# Minibinder design against a Pseudoalteromonas methionine sulfoxide reductase

The target was peptide-methionine (R)-S-oxide reductase from an unclassified Pseudoalteromonas, possibly a single domain of the protein. Enzymes of this family repair oxidized methionine. The site consisted mostly of loops, with a few strand residues alongside, and the binder was a helical protein of 85 residues.

Target sequence: MKTCWTKHLTQEQKAVCEHGGTEYPHTGEYNNHFEKGVYACICCKLPLFDGDSKFKTGCGWPAFVKPFDNAVKYLVDETHGMKRTEVRCNKCDSHLGHVFDDGPTEEGTRYCINSICLSFDNYN

Starting binder: QKLSPEQRKELREIALLLIDYAVKNDKRAKKAKEEWKESLKDMTDQEMIEFAFALGIHIEELGPPPPEVEEAFKKLEELAKELNR

Predicted structure:
Amino acid sequence: MKTCWTKHLTQEQKAVCEHGGTEYPHTGEYNNHFEKGVYACICCKLPLFDGDSKFKTGCGWPAFVKPFDNAVKYLVDETHGMKRTEVRCNKCDSHLGHVFDDGPTEEGTRYCINSICLSFDNYN
Amino acid sequence: QKLSPEQRKELREIALLLIDYAVKNDKRAKKAKEEWKESLKDMTDQEMIEFAFALGIHIEELGPPPPEVEEAFKKLEELAKELNR
Repeated sequence: MKTCWTKHLTQEQKAVCEHGGTEYPHTGEYNNHFEKGVYACICCKLPLFDGDSKFKTGCGWPAFVKPFDNAVKYLVDETHGMKRTEVRCNKCDSHLGHVFDDGPTEEGTRYCINSICLSFDNYN
Repeated sequence: QKLSPEQRKELREIALLLIDYAVKNDKRAKKAKEEWKESLKDMTDQEMIEFAFALGIHIEELGPPPPEVEEAFKKLEELAKELNR
């Protein structure tokens, strides 16, 4: 990930976006946030998720059914005895979170995304 | 795969142990204690595994954990492998 995308971020934002950390569950600004609009990458401002794709879960991080087309890329993550799919911003390579196959819709996906990696803009 | 009832109980006990340790050792965790404990009641096995690992990442950043927390991490990894078999 290029430092030009992260040089103005806080240390907490860098720990997640640049270094692949995970925010504490239930602490993120957007965890309980449900408004119409767009969630964008905090690093590069690429639109990532439509607010209409967000759904409530008890797990403690923002959850989305799907991203905008081509907004994210995927890597295999075999850390901690798990096999997960890491989700990164397709433009700046920021770590965002993981995607799981246990989602509530016919798409079946749950994008579990760190709130600290996102910014939000209302449609209006 | 599903976890057995005994394994699910063990997972919940691990999560509670990690909550208590994080709360004692990280000021950011103190405010979340009650919400974390309440949320465990409605988590799936996969969600609880993800939750416990997220706490574990932060706990390791605080410095070397005591032996009982290290043992909990080893058990958590084994439960994760079992769930994903």

All structures were computed, and every change in binding reflects a model's assessment of the predicted interface, not a measurement. Each variant was built on and compared with the baseline, the best design up to that point.

## The Y24 loop and the surface around F100

A22→Q + K81→L left predicted affinity about the same, and the baseline stayed. In binder helix 1, glutamine packed and hydrogen-bonded against target Y24, which alanine had only grazed. In helix 4, leucine gave up most of lysine's contact with target G81. Binder S39 gained a hydrogen bond and H58 lost one, so gains and losses may have cancelled.

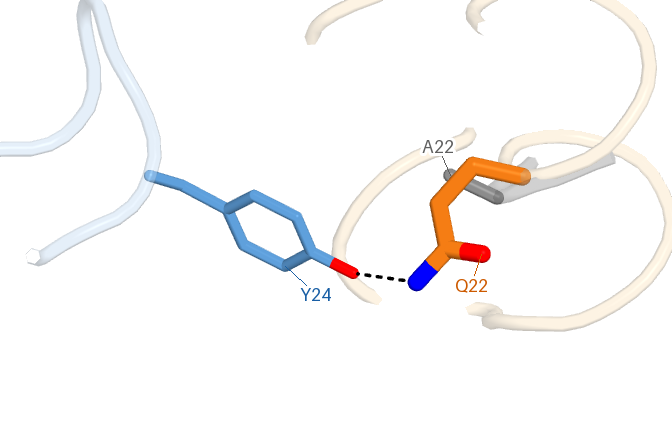
A22→Q beside target Y24, with the old side chain gray, the new one orange and target residues blue, as in all close-ups. Each close-up shows one of several predicted models, with close polar atoms joined by dashes; the description keeps to bonds found in a majority of the models.

With E47→L + E50→G, predicted affinity was far lower, and the pair was discarded. In helix 3, E47 had rested on target C59, while E50 lay against target F100 and formed a salt bridge with R110. The variant could not be placed reliably. Glycine removes the charge and destabilizes helices, making it the likelier cause, though the edits were not separated.

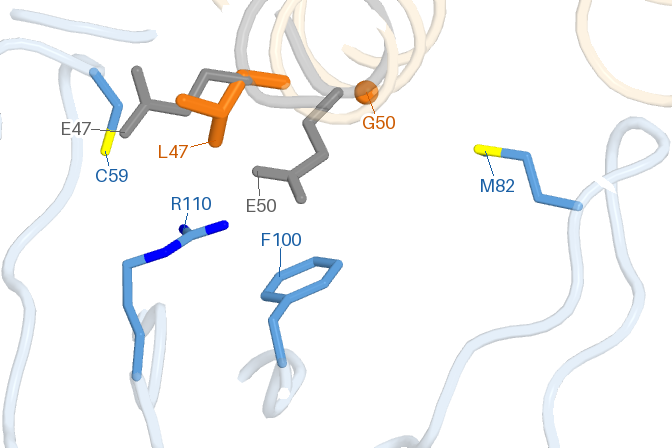
E47→L + E50→G with target C59, M82, F100 and R110.

E50→D + A54→M also gave much lower predicted affinity and was dropped. Again no dependable bound structure emerged. Aspartate keeps the charge but may be too short to reach target R110, and methionine may not fit where the small A54 met target W61. Either could account for the loss.

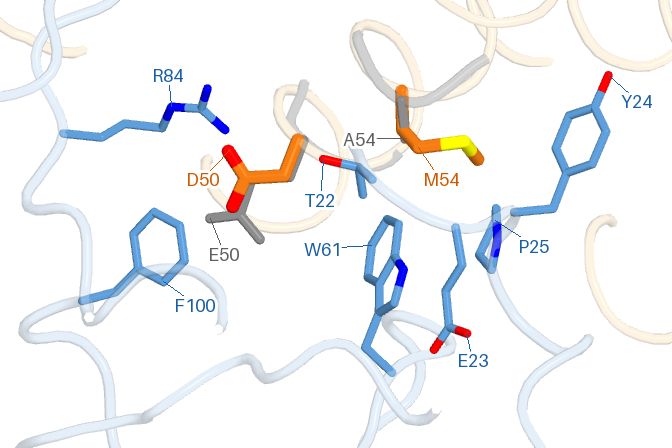
E50→D + A54→M amid target T22 to P25, W61, R84 and F100.

R28→Q made no appreciable difference to predicted affinity and was not kept. This helix 2 position leaned on target Y24 with either side chain, suggesting that the contact did not need a positive charge.

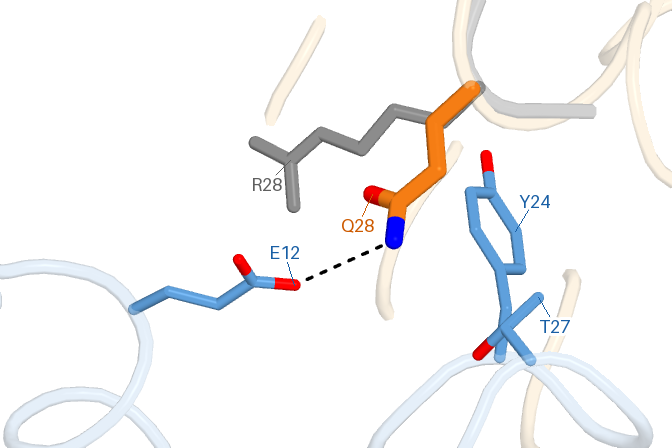
R28→Q near target E12, Y24 and T27.

For E47→M + F53→I, predicted affinity was higher, and the variant became the baseline. Methionine kept the contact with target C59 and added one with R110, while isoleucine covered target H80 and M82 as phenylalanine had. Binder I57 now also touched target H80, and E77 hydrogen-bonded to it. A flexible nonpolar chain may suit the cysteine's surroundings better than a carboxylate, but neither edit can be credited alone.

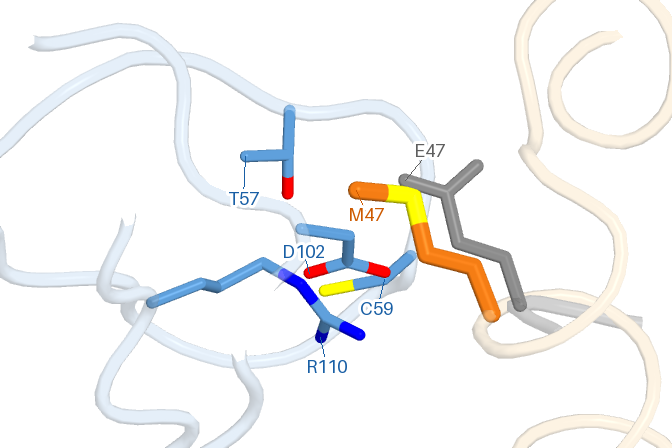
E47→M among target T57, C59, D102 and R110.

## The rim of the site and the H80 loop

Predicted affinity held steady with E35→Q + N84→I, which was set aside. In helix 2, glutamine stayed against target H26 but lost glutamate's hydrogen bond. Near the end of helix 4, isoleucine settled onto target M82 and K83, which asparagine had only brushed. The added packing brought no net benefit.

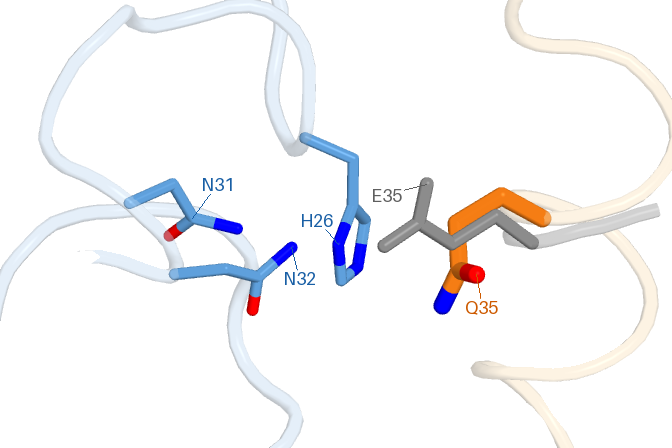
E35→Q with target H26, N31 and N32.

T44→K left predicted affinity essentially unchanged and was not adopted. The threonine, in a binder loop, had marginal contact with target D102. Lysine might have paired with that acid, but made no lasting contact with the target.

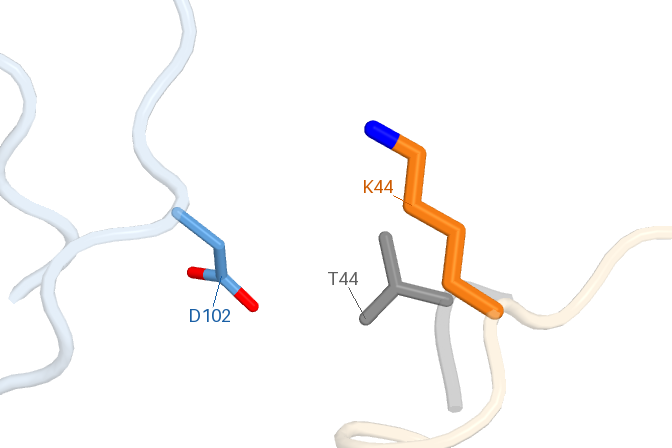
T44→K and target D102.

D26→M + F73→W lowered predicted affinity, so the baseline stood. Methionine, in the loop before helix 2, still touched target Y24 but could not reproduce aspartate's hydrogen bond. In helix 4, tryptophan only skimmed target H80, like phenylalanine before it. Binder L55 also lost contact with target Y24, and E77 lost its bond to target H80, so either edit may have contributed.

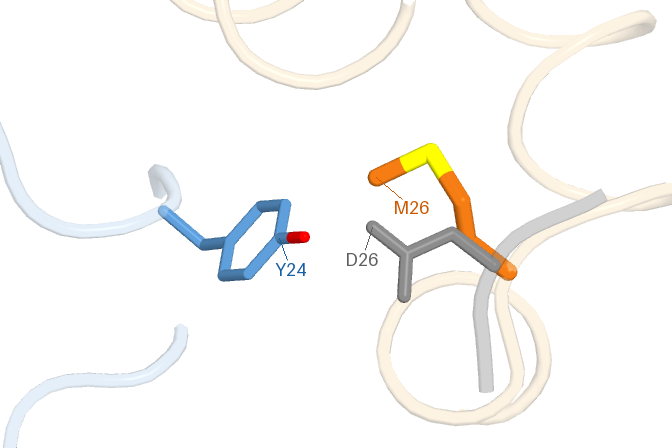
D26→M next to target Y24.

G56→K raised predicted affinity and was carried forward. Glycine had made no stable target contact, lysine only just reached target H80, and binder E77 lost its hydrogen bond to that histidine. These contacts do not explain the gain. Replacing a glycine may instead have steadied helix 3.

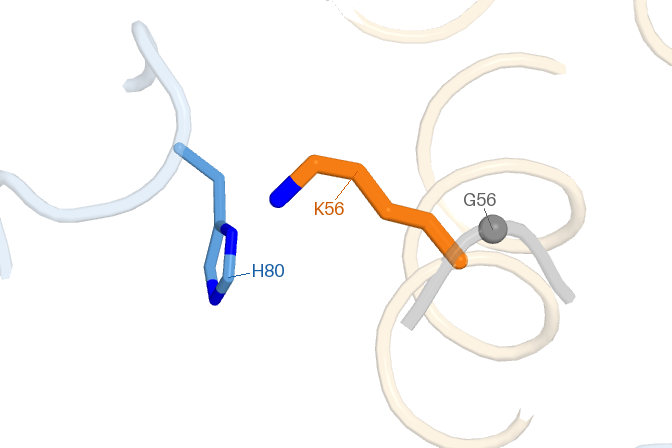
G56→K beside target H80.

## Helix 3 and its neighbors across the site

Predicted affinity fell with Q46→E + E77→A, and both were rejected. At the start of helix 3, glutamate still lay on target F100 but brought a negative charge close to target D101 and D102. In helix 4, alanine kept little of E77's contact with target H80. Repulsion and lost packing were both plausible causes.

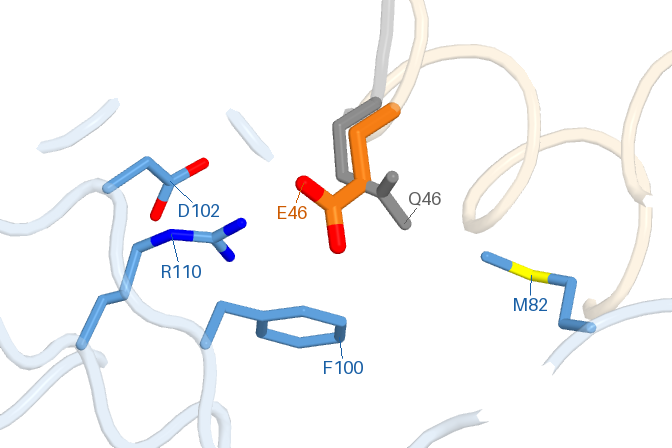
Q46→E with target M82, F100, D102 and R110.

Q46→L + I57→M came out higher in predicted affinity and became the baseline. Leucine offered target F100 a nonpolar partner without adding charge near the aspartates. Farther along helix 3, methionine retained target H80 and reached G21 as well. Binder E50 switched its salt bridge from target R110 to R84, and A80 gained contact with target M82, while M47 left R110 and S39 lost its bond to H26. Better nonpolar packing may explain the gain, with each edit's share unknown.

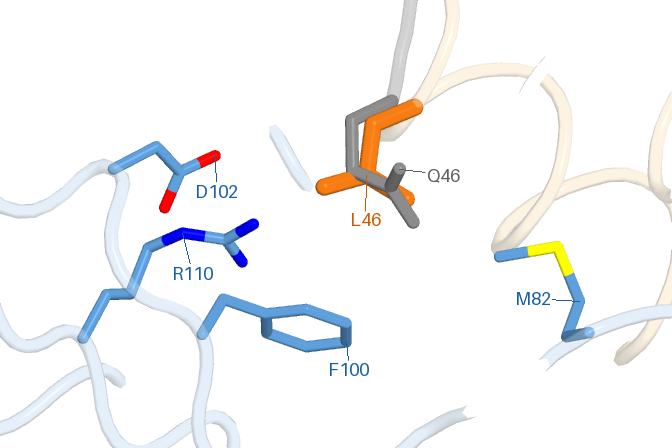
Q46→L with target M82, F100, D102 and R110.

After A80→L + K81→Y, predicted affinity was far lower, and the baseline was retained. Binder A80 had sat against target G81 and M82, whereas leucine touched only M82. Tyrosine preserved the backbone hydrogen bond to target G81 but lost lysine's packing there. Since the variant containing K81→L had been tolerated, the trouble may have been leucine's bulk at 80, the ring at 81, or both.

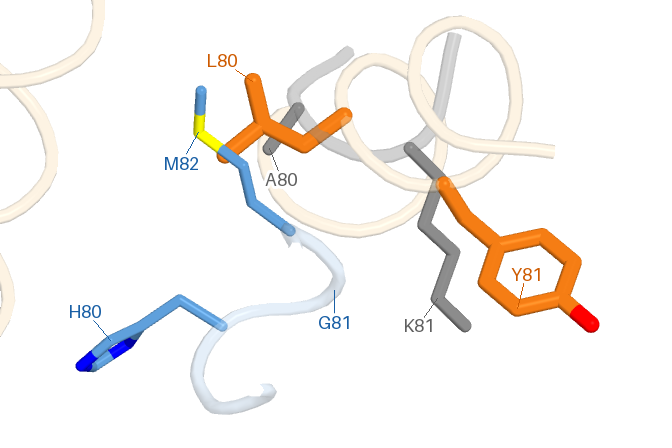
A80→L + K81→Y against target H80, G81 and M82.

F51→Q + L55→M produced no clear shift in predicted affinity and was not taken up. Both positions lie in helix 3. Phenylalanine had contacted only target P25, whereas glutamine also reached H26, C59 and W61, hydrogen-bonding to H26 and the backbone of G58 and C59. Methionine covered target Y24 and P25 as leucine had. However, binder W36 lost its Y24 contact and its bond to the P25 backbone, and E35 lost its bond to H26. These losses, or the cost of burying a polar group, may have offset the new bonds.

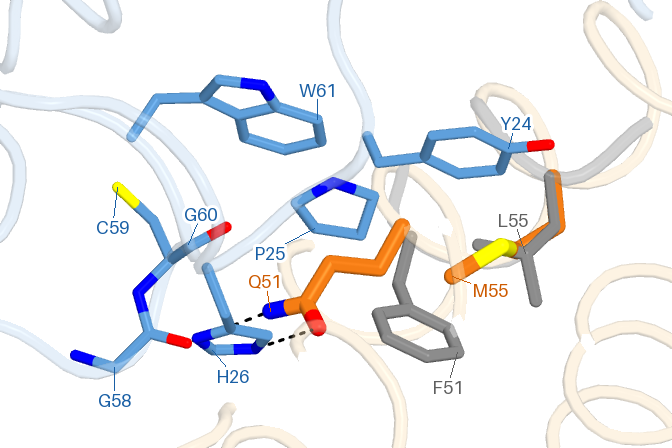
F51→Q + L55→M with target Y24 to H26 and G58 to W61.

A54→I alone made predicted affinity much lower and was discarded. Isoleucine touched target T22 as well as W61, but neighboring contacts came apart: binder E50 lost its packing on target R84, M57 left G21, and K56 lost a hydrogen bond it had by then formed with H80. Together with the variant containing A54→M, this suggested a space too tight for a large side chain.

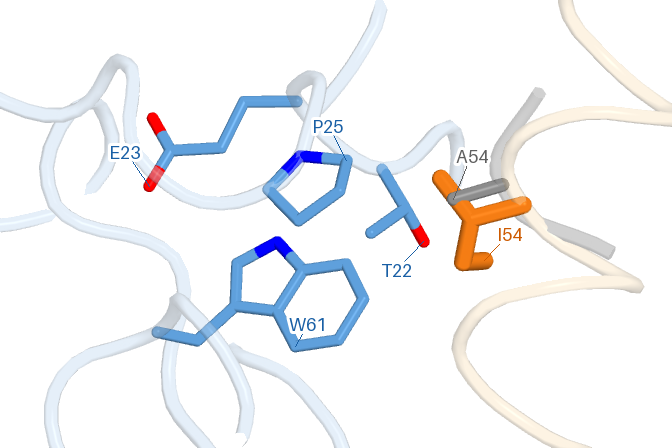
A54→I among target T22, E23, P25 and W61.

## Helices 1 and 2

With R28→K + A32→M, predicted affinity was higher, and the pair entered the baseline. Lysine rested on target Y24 much as arginine had. Methionine reached from helix 2 to target H26 and T27, where alanine had made no regular contact, although binder E35 lost its bond to H26. The new packing was the likelier source of the gain, but it was not tested alone.

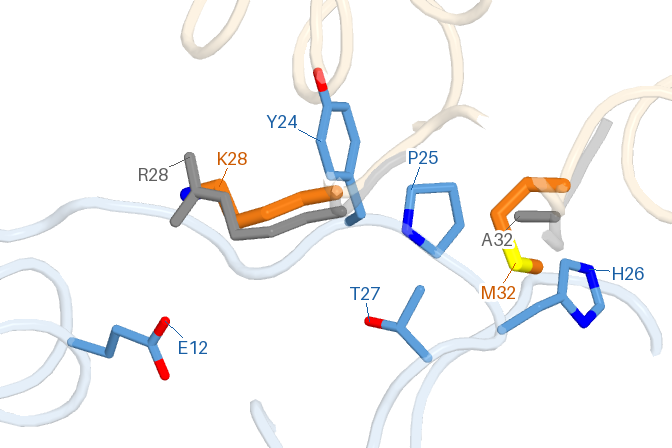
R28→K + A32→M with target E12 and Y24 to T27.

L17→I left predicted affinity about level and was not retained. Neither side chain engaged the target from this helix 1 position. Binder H58 lost its hydrogen bond to the target Y24 backbone at no evident cost.

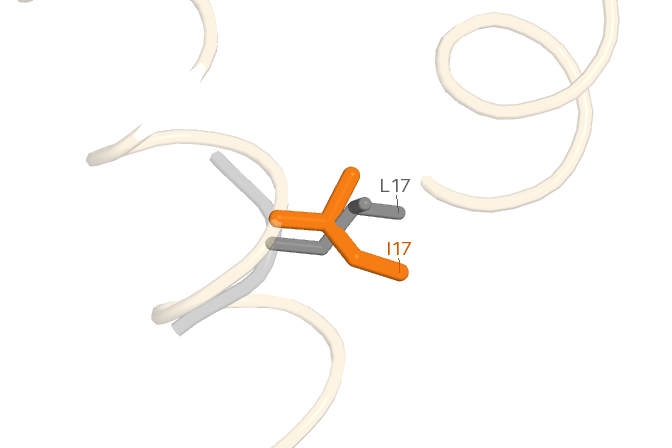
L17→I, with no target residue near enough to draw.

E6→K + D42→G likewise had little effect on predicted affinity, and the baseline remained. These positions, in helices 1 and 2, made no persistent target contact before or after. Binder N84 lost a hydrogen bond to the target G81 backbone without an apparent penalty.

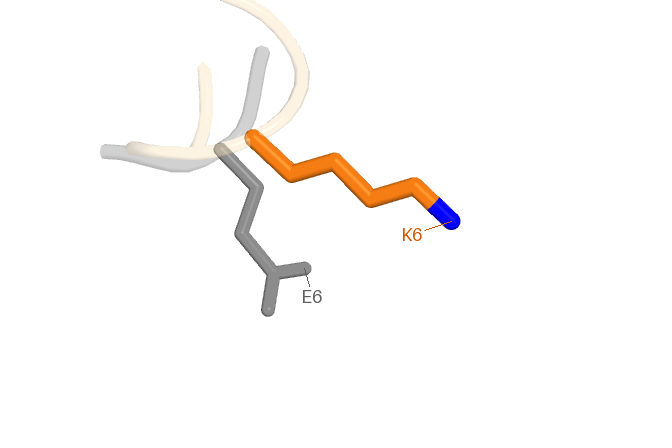
E6→K, with no target residue within drawing range.

## What the target favors

The best design carried R28→K + A32→M + Q46→L + E47→M + F53→I + G56→K + I57→M. Its predicted affinity was far higher than that of the start, and its interface was modelled with confidence.

Final binder: QKLSPEQRKELREIALLLIDYAVKNDKKAKKMKEEWKESLKDMTDLMMIEFAIALKMHIEELGPPPPEVEEAFKKLEELAKELNR

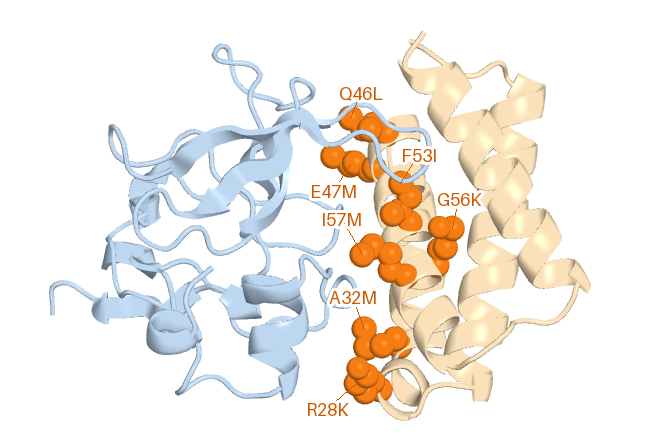
The final complex, with the target pale blue, the binder pale orange and side chains that differ from the start as orange spheres.

The predictions favored a helix 3 with mostly nonpolar contacts: binder L46 on target F100, M47 on C59, I49 on M82, I53 on H80, and M57 between G21 and H80. They also favored lysine over glycine at 56. Binder E50 supplied a salt bridge to target R84 or R110, and both variants that replaced it fared very poorly, though each carried a second edit.

Target Y24 to T27 formed the other main surface. Binder W36, F51 and L55 covered P25, M32 lay on H26 and T27, D26 hydrogen-bonded to Y24, and H58 bonded to the loop's backbone. In helix 4, binder A80 and K81 sat closely against target G81.

The clearest predicted preference was to keep binder position 54 small against target W61. Paired edits also argued against shortening E50, removing the D26 hydrogen bond, placing an acid at 46 near target D101 and D102, and enlarging 80 and 81 together. Overall, the predictions favored nonpolar side chains that reached open target surface while leaving the tightly fitted positions undisturbed.